Engineer: The target is a quercetin dioxygenase-like cupin family protein from Actinomycetes: MQKTSLTALARHELEHAQNSSSGRSAKTVFGGREHALRQTLIALREGVTMGDHESPGDATVHVLSGRIELTTADASWSGWNGDLIIVPDAIHNVRALEDSVLLLTVVKKA

The starting antibody Fv is: VH: EVQLQQSGAELVKPGSSVKISCKTSGDTFTDYLFNWVKQSHGKSLEWIGNIDPETGRTRYNQKFKGKATLTVDKSSSTAYIQLNSLTSEDSAVYYCARKPRKDAGDDLSDDEYWGQGTTLTVSS VL: DIVMTQSPASLSASVGDTVTITCRASEFINNFLTWYQQKQGGSPQLLVYAASNLADAVPSRFSGSGSGTQFSLKINRLQPEDFGTYYCQHLRGYPLAFGGGTKLEIK

Modelled complex:
Amino acid sequence: MQKTSLTALARHELEHAQNSSSGRSAKTVFGGREHALRQTLIALREGVTMGDHESPGDATVHVLSGRIELTTADASWSGWNGDLIIVPDAIHNVRALEDSVLLLTVVKKA
Amino acid sequence: EVQLQQSGAELVKPGSSVKISCKTSGDTFTDYLFNWVKQSHGKSLEWIGNIDPETGRTRYNQKFKGKATLTVDKSSSTAYIQLNSLTSEDSAVYYCARKPRKDAGDDLSDDEYWGQGTTLTVSS
Amino acid sequence: DIVMTQSPASLSASVGDTVTITCRASEFINNFLTWYQQKQGGSPQLLVYAASNLADAVPSRFSGSGSGTQFSLKINRLQPEDFGTYYCQHLRGYPLAFGGGTKLEIK
């Protein structure tokens, strides 16, 4: 059995993002090529845009801290600490409206 | 270091087929979408399609359905485009491009990388 | 399908000039607009993503702006290395499409 503290990891990855030139940091906490499920913790410094991306399957973004905006061509969704955003099946980008940490969950589909 | 190395130039006859390869270095092949682009006469760019090497999902520009077939080989980290029933209109430079397109993995780079291009000449 | 109309088709300017290249989408694409630079003999290279975000290592004299259907790429204090062809591409959805390109020639 394995356990990861998302709280501790979020603090670490946000510090790394704040000190990096890209303003981004990520860590896969569960996944790999033999698993359909992937969970990635992502830290973004305020003002950073991540994307343009699309999901290989069903996906959610759980905002662990901060505030983000997920944008598709047709709509935007804002998320604060504690919100869960259902990622649409469309090309999207994510902008950090303040220093933020997200948990991205993806179930990969053929 | 990410490098996309395409196979060399091709000179072929009308009616034949050709398969162009795009080999990437590194261990993140399945984390990105691979796009193929046609450049005619050194100017116009046309998106042909893409392939998700993890799922095998392909998308094609309607113009290229039946002309192009996109495949991957995960074991060699190589993407392929096959072009069939070649005519002089297929003479162009063909590019592969790895885009930072997937919500997966630890690589959040917003950079994309393009291969060097493969010149295809179809001549009778 | 979304058509990208890029203007001008070609442009001559002197080193030190400021130039603006425009791109119009036939339907709403929000901020899903990418700019590429292609130098002669080379591959297209990412310049701007999501309409206004500079790719890594791109000089700050480049800037992208616009949303919806109207977009611009501005190059301040034009340098000799900026010579080449510029393309926009929409990423609203499939199929993806490029603009016709703008050839920038330095006098």

How does it sit?

Analyst: All structures and effects here are computed, with no experimental confirmation. Numbering is sequential along each chain; antibody residues are marked heavy or light, and the rest are the target's.

Heavy CDR3 reaches Arg24, Ala26, Lys27 and Thr28, while heavy Arg59 forms a salt bridge with target Glu54. The light chain covers Asp52, Thr71 to Asp74, and Ile91 to Asn93. Each mutant is compared with the parent, meaning the best design so far.

Engineer: What does heavy p.Arg101Trp + p.Lys102Trp + p.Gly105Pro do?

Analyst: In CDR3, heavy Arg101 makes a backbone hydrogen bond with target Glu54, while heavy Lys102 and Gly105 only graze the target. The mutant is predicted to improve binding and becomes the parent. Heavy Trp101 lies against target Glu54, Ser55 and Pro56. Heavy Trp102 takes over the backbone bond and meets Met50, His53, His92, Val94 and Leu104. Heavy Pro105 has no lasting contact. Added nonpolar packing probably helps, though no single replacement can be credited.

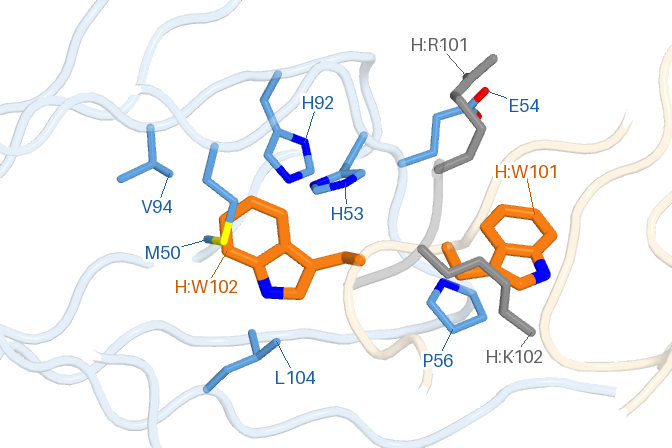
Heavy p.Arg101Trp + p.Lys102Trp near His53, Glu54, Pro56 and Leu104, with old side chains gray, new ones orange and target residues blue. Here and below, any dashes link polar atoms that lie close in one sampled model; only those that persist from model to model count as bonds in the text.

Engineer: And light p.Phe28Glu?

Analyst: Light Phe28, in CDR1, just brushes Ala73. The mutant ranks lower. The glutamate finds no partner, and light Leu91 loses Asp52. The ring may support the loop's shape.

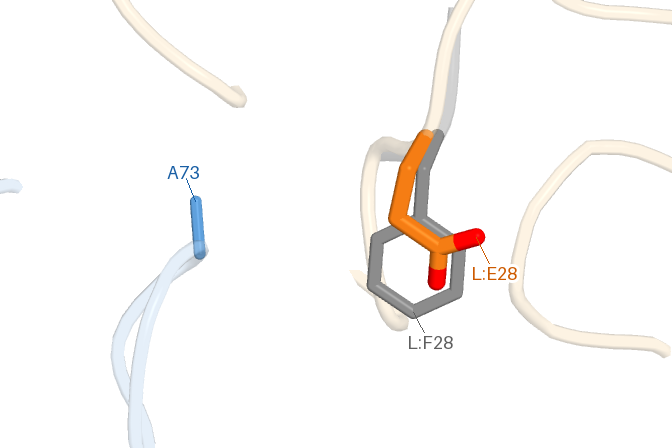
Light p.Phe28Glu beside target Ala73.

Engineer: What about heavy p.Arg59Tyr + heavy p.Asp106Gly + light p.Leu91Tyr?

Analyst: Heavy Arg59, in CDR2, pairs with target Glu54, heavy Asp106 hydrogen-bonds to Thr28, and light Leu91, in CDR3, touches Asp52. This is expected to reduce affinity sharply. No reliable pose emerges; removing two polar anchors is a plausible cause, but the effects cannot be separated.

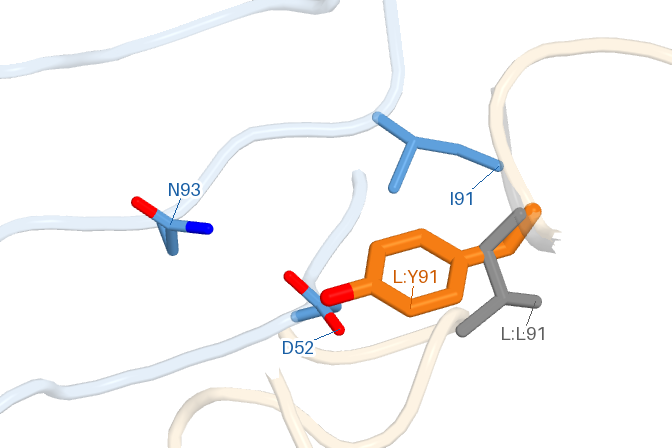
Light p.Leu91Tyr overlaid on the parent's pose, near target Asp52, Ile91 and Asn93.

Engineer: How does heavy p.Trp101Lys + light p.Asn53Thr fare?

Analyst: Heavy Trp101 covers target Glu54 to Pro56, and light Asn53, in CDR2, rests on Thr49. The pair is predicted to impair binding. The lysine only skims His53, and the threonine hardly reaches Thr49, so lost packing at either site could be responsible.

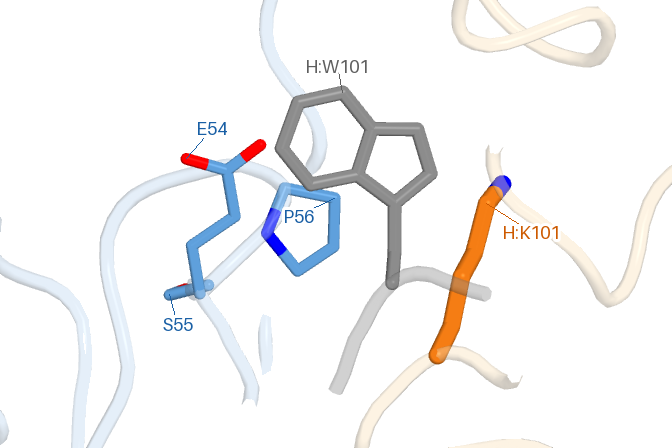
Heavy p.Trp101Lys beside target Glu54, Ser55 and Pro56.

Engineer: And heavy p.Trp101Phe?

Analyst: This replaces the same tryptophan over target Glu54 to Pro56. It ranks about level, so the parent stays. Phenylalanine keeps Ser55 and Pro56, suggesting that a smaller aromatic face suffices.

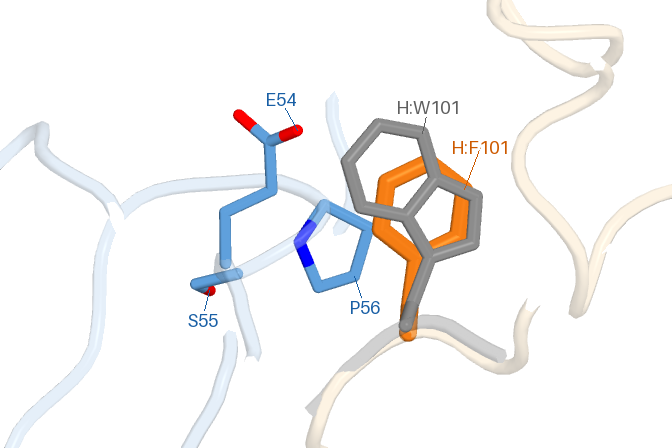
Heavy p.Trp101Phe beside target Glu54, Ser55 and Pro56.

Engineer: What happens with heavy p.Arg59Lys + light p.Phe32His?

Analyst: Heavy Arg59 bridges to target Glu54. Light Phe32, in CDR1, nestles among Asp52, Thr71 to Ala73, and Ile91 to Asn93. The mutant ranks far lower and cannot be placed with confidence. Lysine may miss arginine's geometry despite keeping its charge, or histidine may be too polar for its site.

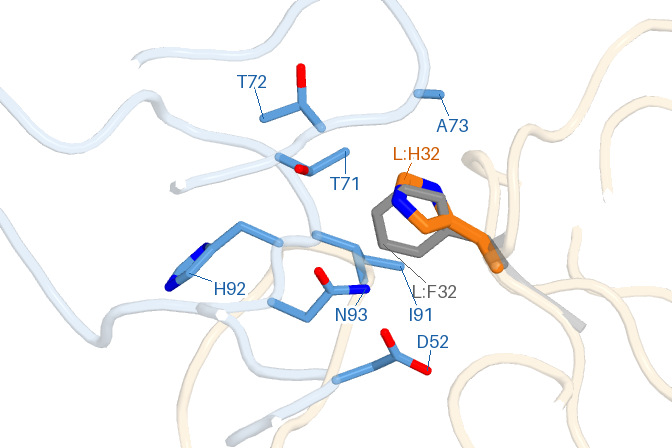
Light p.Phe32His overlaid on the parent's pose, near target Asp52, Thr72 and Ile91.

Engineer: And heavy p.Asp31Gly + heavy p.Glu54Lys + light p.Leu96Ser?

Analyst: Heavy Asp31, in CDR1, forms a salt bridge with Arg33. Heavy Glu54, in CDR2, grazes Arg33 and Lys108, and light Leu96, in CDR3, grazes Ile91. The combination is expected to reduce affinity. Glycine and serine make no stable contacts, while the new lysine lies against Lys108. Losing acids beside this basic patch probably contributes.

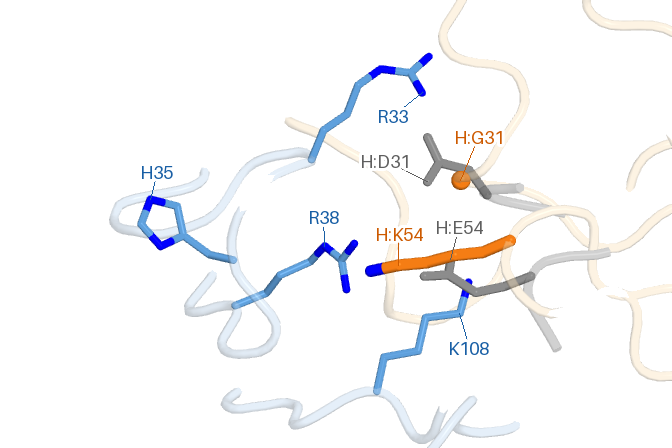
Heavy p.Asp31Gly + p.Glu54Lys near target Arg33, Arg38 and Lys108.

Engineer: What does heavy p.Asp106Tyr do?

Analyst: Heavy Asp106 sits against Lys27 and hydrogen-bonds to both the backbone and side chain of Thr28. The replacement is predicted to impair binding. Tyrosine holds none of these contacts, so this strand seems to suit a compact carboxylate.

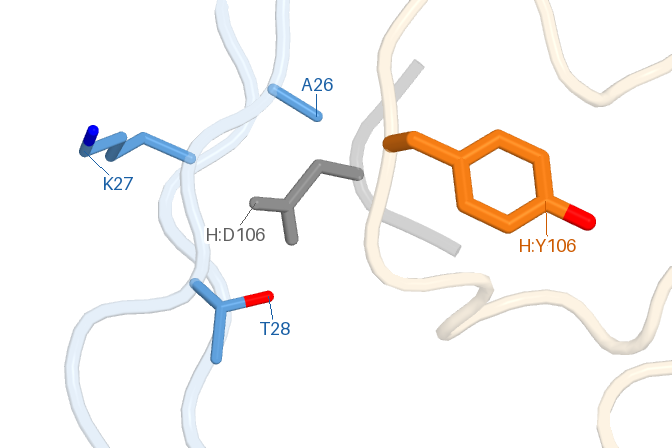
Heavy p.Asp106Tyr beside target Ala26, Lys27 and Thr28.

Engineer: And light p.Phe32Leu?

Analyst: Light Phe32 touches Asp52 and the stretches around Thr72 and His92. The mutant ranks higher and becomes the parent. Leucine keeps only Thr72 and Ala73, but light Asn30 gains Thr71 and light Ala50 gains Asn93. A smaller nonpolar side chain may let its neighbors settle closer.

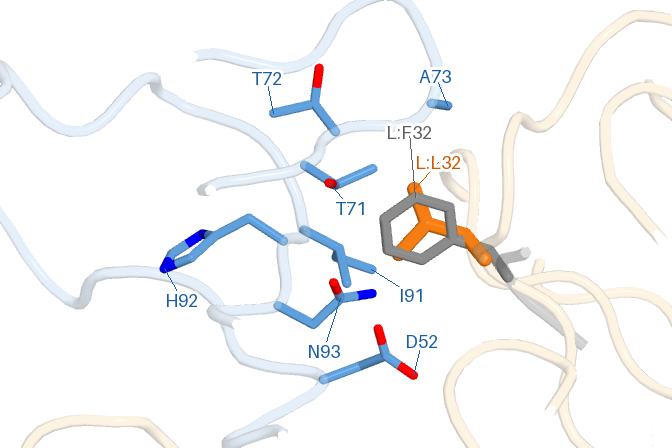
Light p.Phe32Leu among target Thr72, Ala73, Ile91 and Asn93.

Engineer: How about heavy p.Asp106Asn + light p.Leu32Arg?

Analyst: Heavy Asp106 now forms a salt bridge with Lys27 alongside its Thr28 bonds, and light Leu32 rests on Thr72 and Ala73. This is predicted to impair binding severely, leaving no trustworthy pose. The cause could be the lost negative charge, a long cation in a snug site, or both.

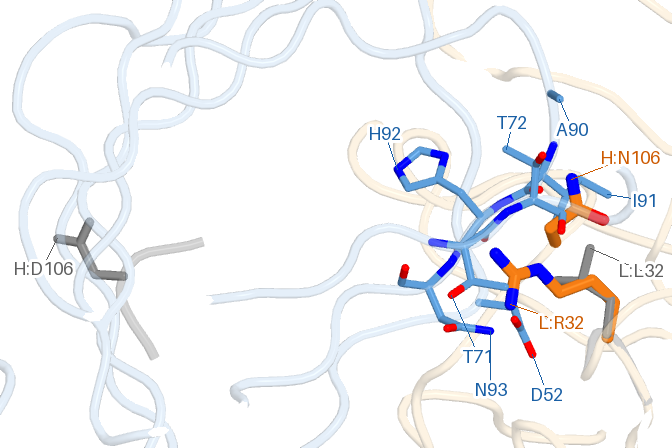
Heavy p.Asp106Asn + light p.Leu32Arg overlaid on the parent's pose, with target Asp52, Thr72 and Ile91.

Engineer: And heavy p.Thr55Ile + heavy p.Asp111Tyr + light p.Leu91His?

Analyst: Heavy Thr55, in CDR2, touches Ala110, heavy Asp111, in CDR3, has no regular partner, and light Leu91 meets Asp52 and Ile91. The mutant ranks lower. Isoleucine keeps Ala110, tyrosine bonds to the backbone of Gly51 and Asp52, and histidine adds a hydrogen bond to Asp52. These contacts do not explain the decline.

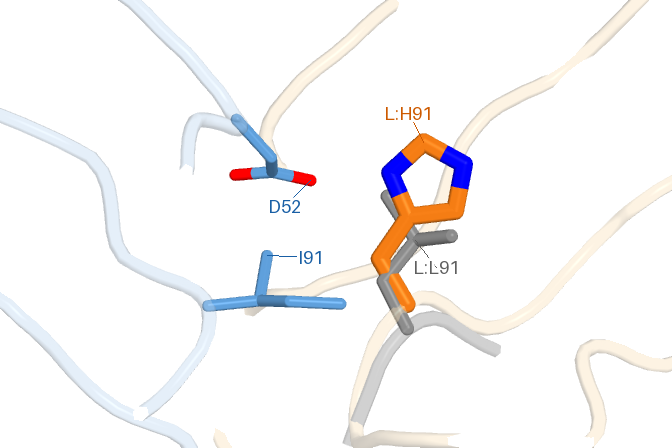
Light p.Leu91His beside target Asp52 and Ile91.

Engineer: What about heavy p.Pro100Asn?

Analyst: Heavy Pro100 makes only glancing contact with His53. Its replacement is expected to reduce affinity greatly, and the pose becomes uncertain. So little contact cannot account for that; proline's rigidity may hold heavy CDR3 in shape.

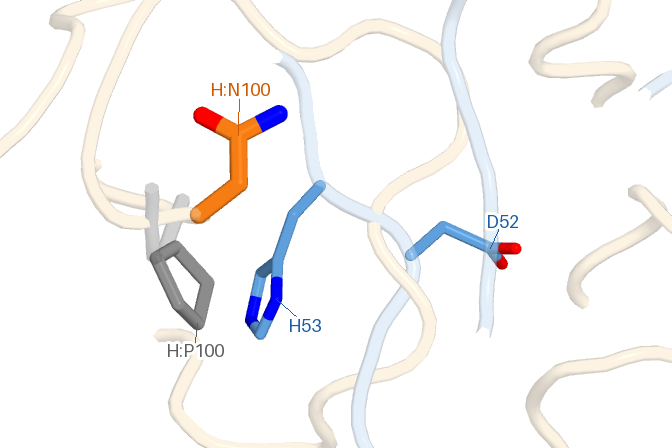
Heavy p.Pro100Asn overlaid on the parent's pose, near target Asp52 and His53.

Engineer: And heavy p.Trp102Leu + light p.Arg92Lys?

Analyst: In this parent, heavy Trp102 touches just His53 and Leu104. Light Arg92, in CDR3, contacts Ala73 and pairs with Asp74. The mutant is expected to enhance affinity and becomes the parent. Leucine adds Ser55, Val87 and His92 and restores the backbone bond to target Glu54, while lysine keeps arginine's contacts. A better fit for leucine is the likely reason, though neither replacement is isolated.

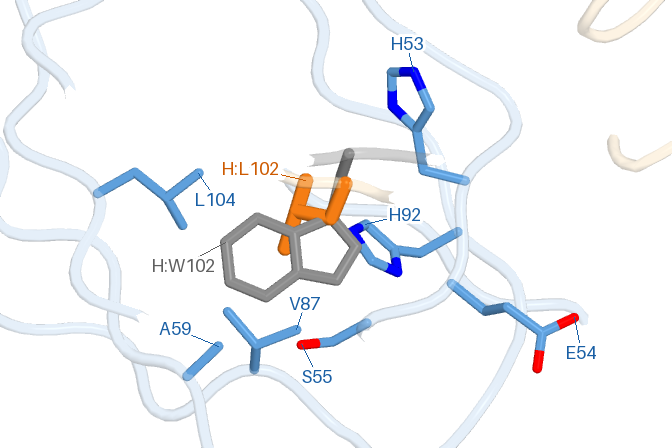
Heavy p.Trp102Leu among target His53, Glu54, Val87, His92 and Leu104.

Engineer: What does heavy p.Ser109Thr do?

Analyst: Heavy Ser109, in CDR3, lightly touches Arg24. Predicted binding is essentially unchanged, and the parent stays. Threonine gains a hydrogen bond to Arg24, perhaps merely replacing one with water.

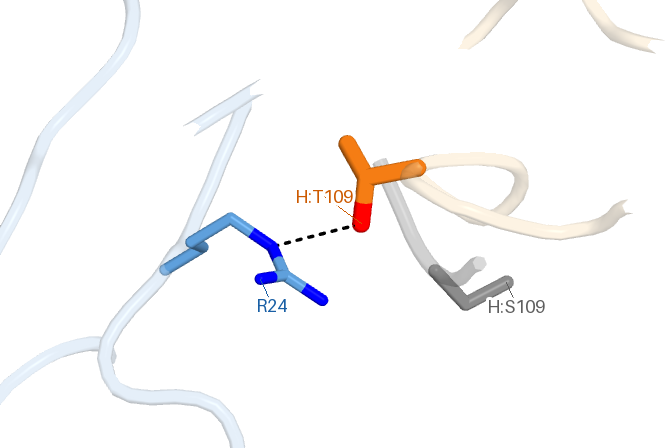
Heavy p.Ser109Thr beside target Arg24.

Engineer: And heavy p.Arg59Tyr + heavy p.Asp110Glu + light p.Leu32Tyr?

Analyst: Heavy Arg59 pairs with target Glu54, heavy Asp110 brushes Arg24, and light Leu32 lies against Thr71, Thr72 and Ile91. The mutant ranks far lower, without a dependable pose. Losing the salt bridge or crowding the leucine's site could explain it.

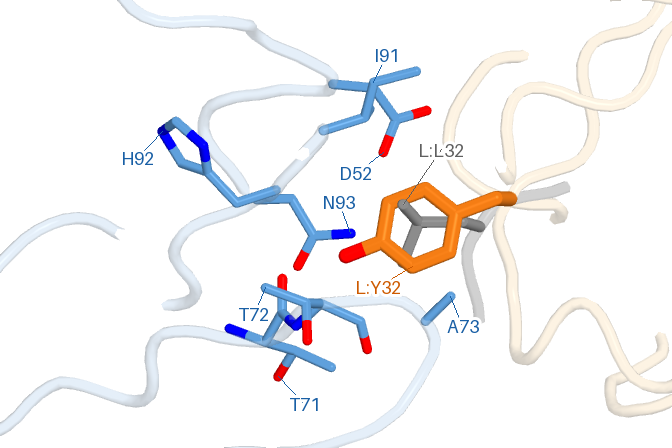
Light p.Leu32Tyr overlaid on the parent's pose, near target Thr71, Thr72 and Ile91.

Engineer: Which design is best overall?

Analyst: The one carrying heavy p.Arg101Trp + p.Lys102Leu + p.Gly105Pro and light p.Phe32Leu + p.Arg92Lys. It ranks far higher than the start, with a confidently predicted interface: VH: EVQLQQSGAELVKPGSSVKISCKTSGDTFTDYLFNWVKQSHGKSLEWIGNIDPETGRTRYNQKFKGKATLTVDKSSSTAYIQLNSLTSEDSAVYYCARKPWLDAPDDLSDDEYWGQGTTLTVSS VL: DIVMTQSPASLSASVGDTVTITCRASEFINNLLTWYQQKQGGSPQLLVYAASNLADAVPSRFSGSGSGTQFSLKINRLQPEDFGTYYCQHLKGYPLAFGGGTKLEIK

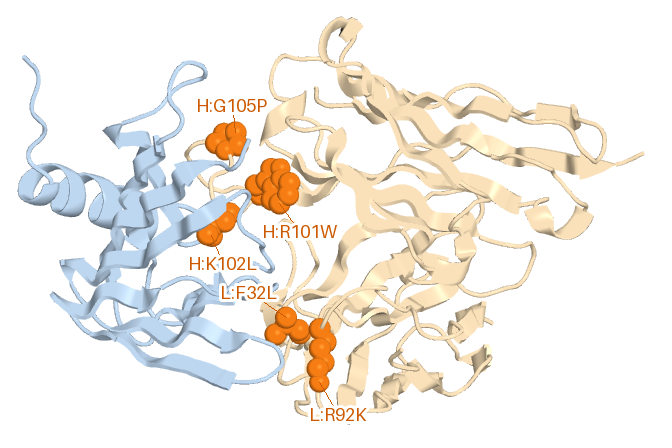
The final complex, with the target pale blue, the binder pale orange and side chains that differ from the start as orange spheres.

Engineer: What does this target want from a binder?

Analyst: The predictions favor an aromatic ring at heavy 101 over Ser55 and Pro56, a nonpolar residue such as leucine at heavy 102 against His53 and Leu104, and leucine at light 32 beside Thr72. Around these, they favor heavy Asp106 bonded to Thr28, an acid at heavy 31 facing Arg33 or Arg38, and a base at light 92 facing Asp74. Heavy Arg59 opposite target Glu54 also looks important, though it only changes alongside other residues.

They disfavor replacing heavy Pro100 with asparagine or light Phe28 with glutamate, however little those residues touch the target. Combinations that put polar or charged side chains at light 32, or lysine at heavy 54 or heavy 101, also rank lower, and extra hydrogen bonds alone do not ensure better predicted binding.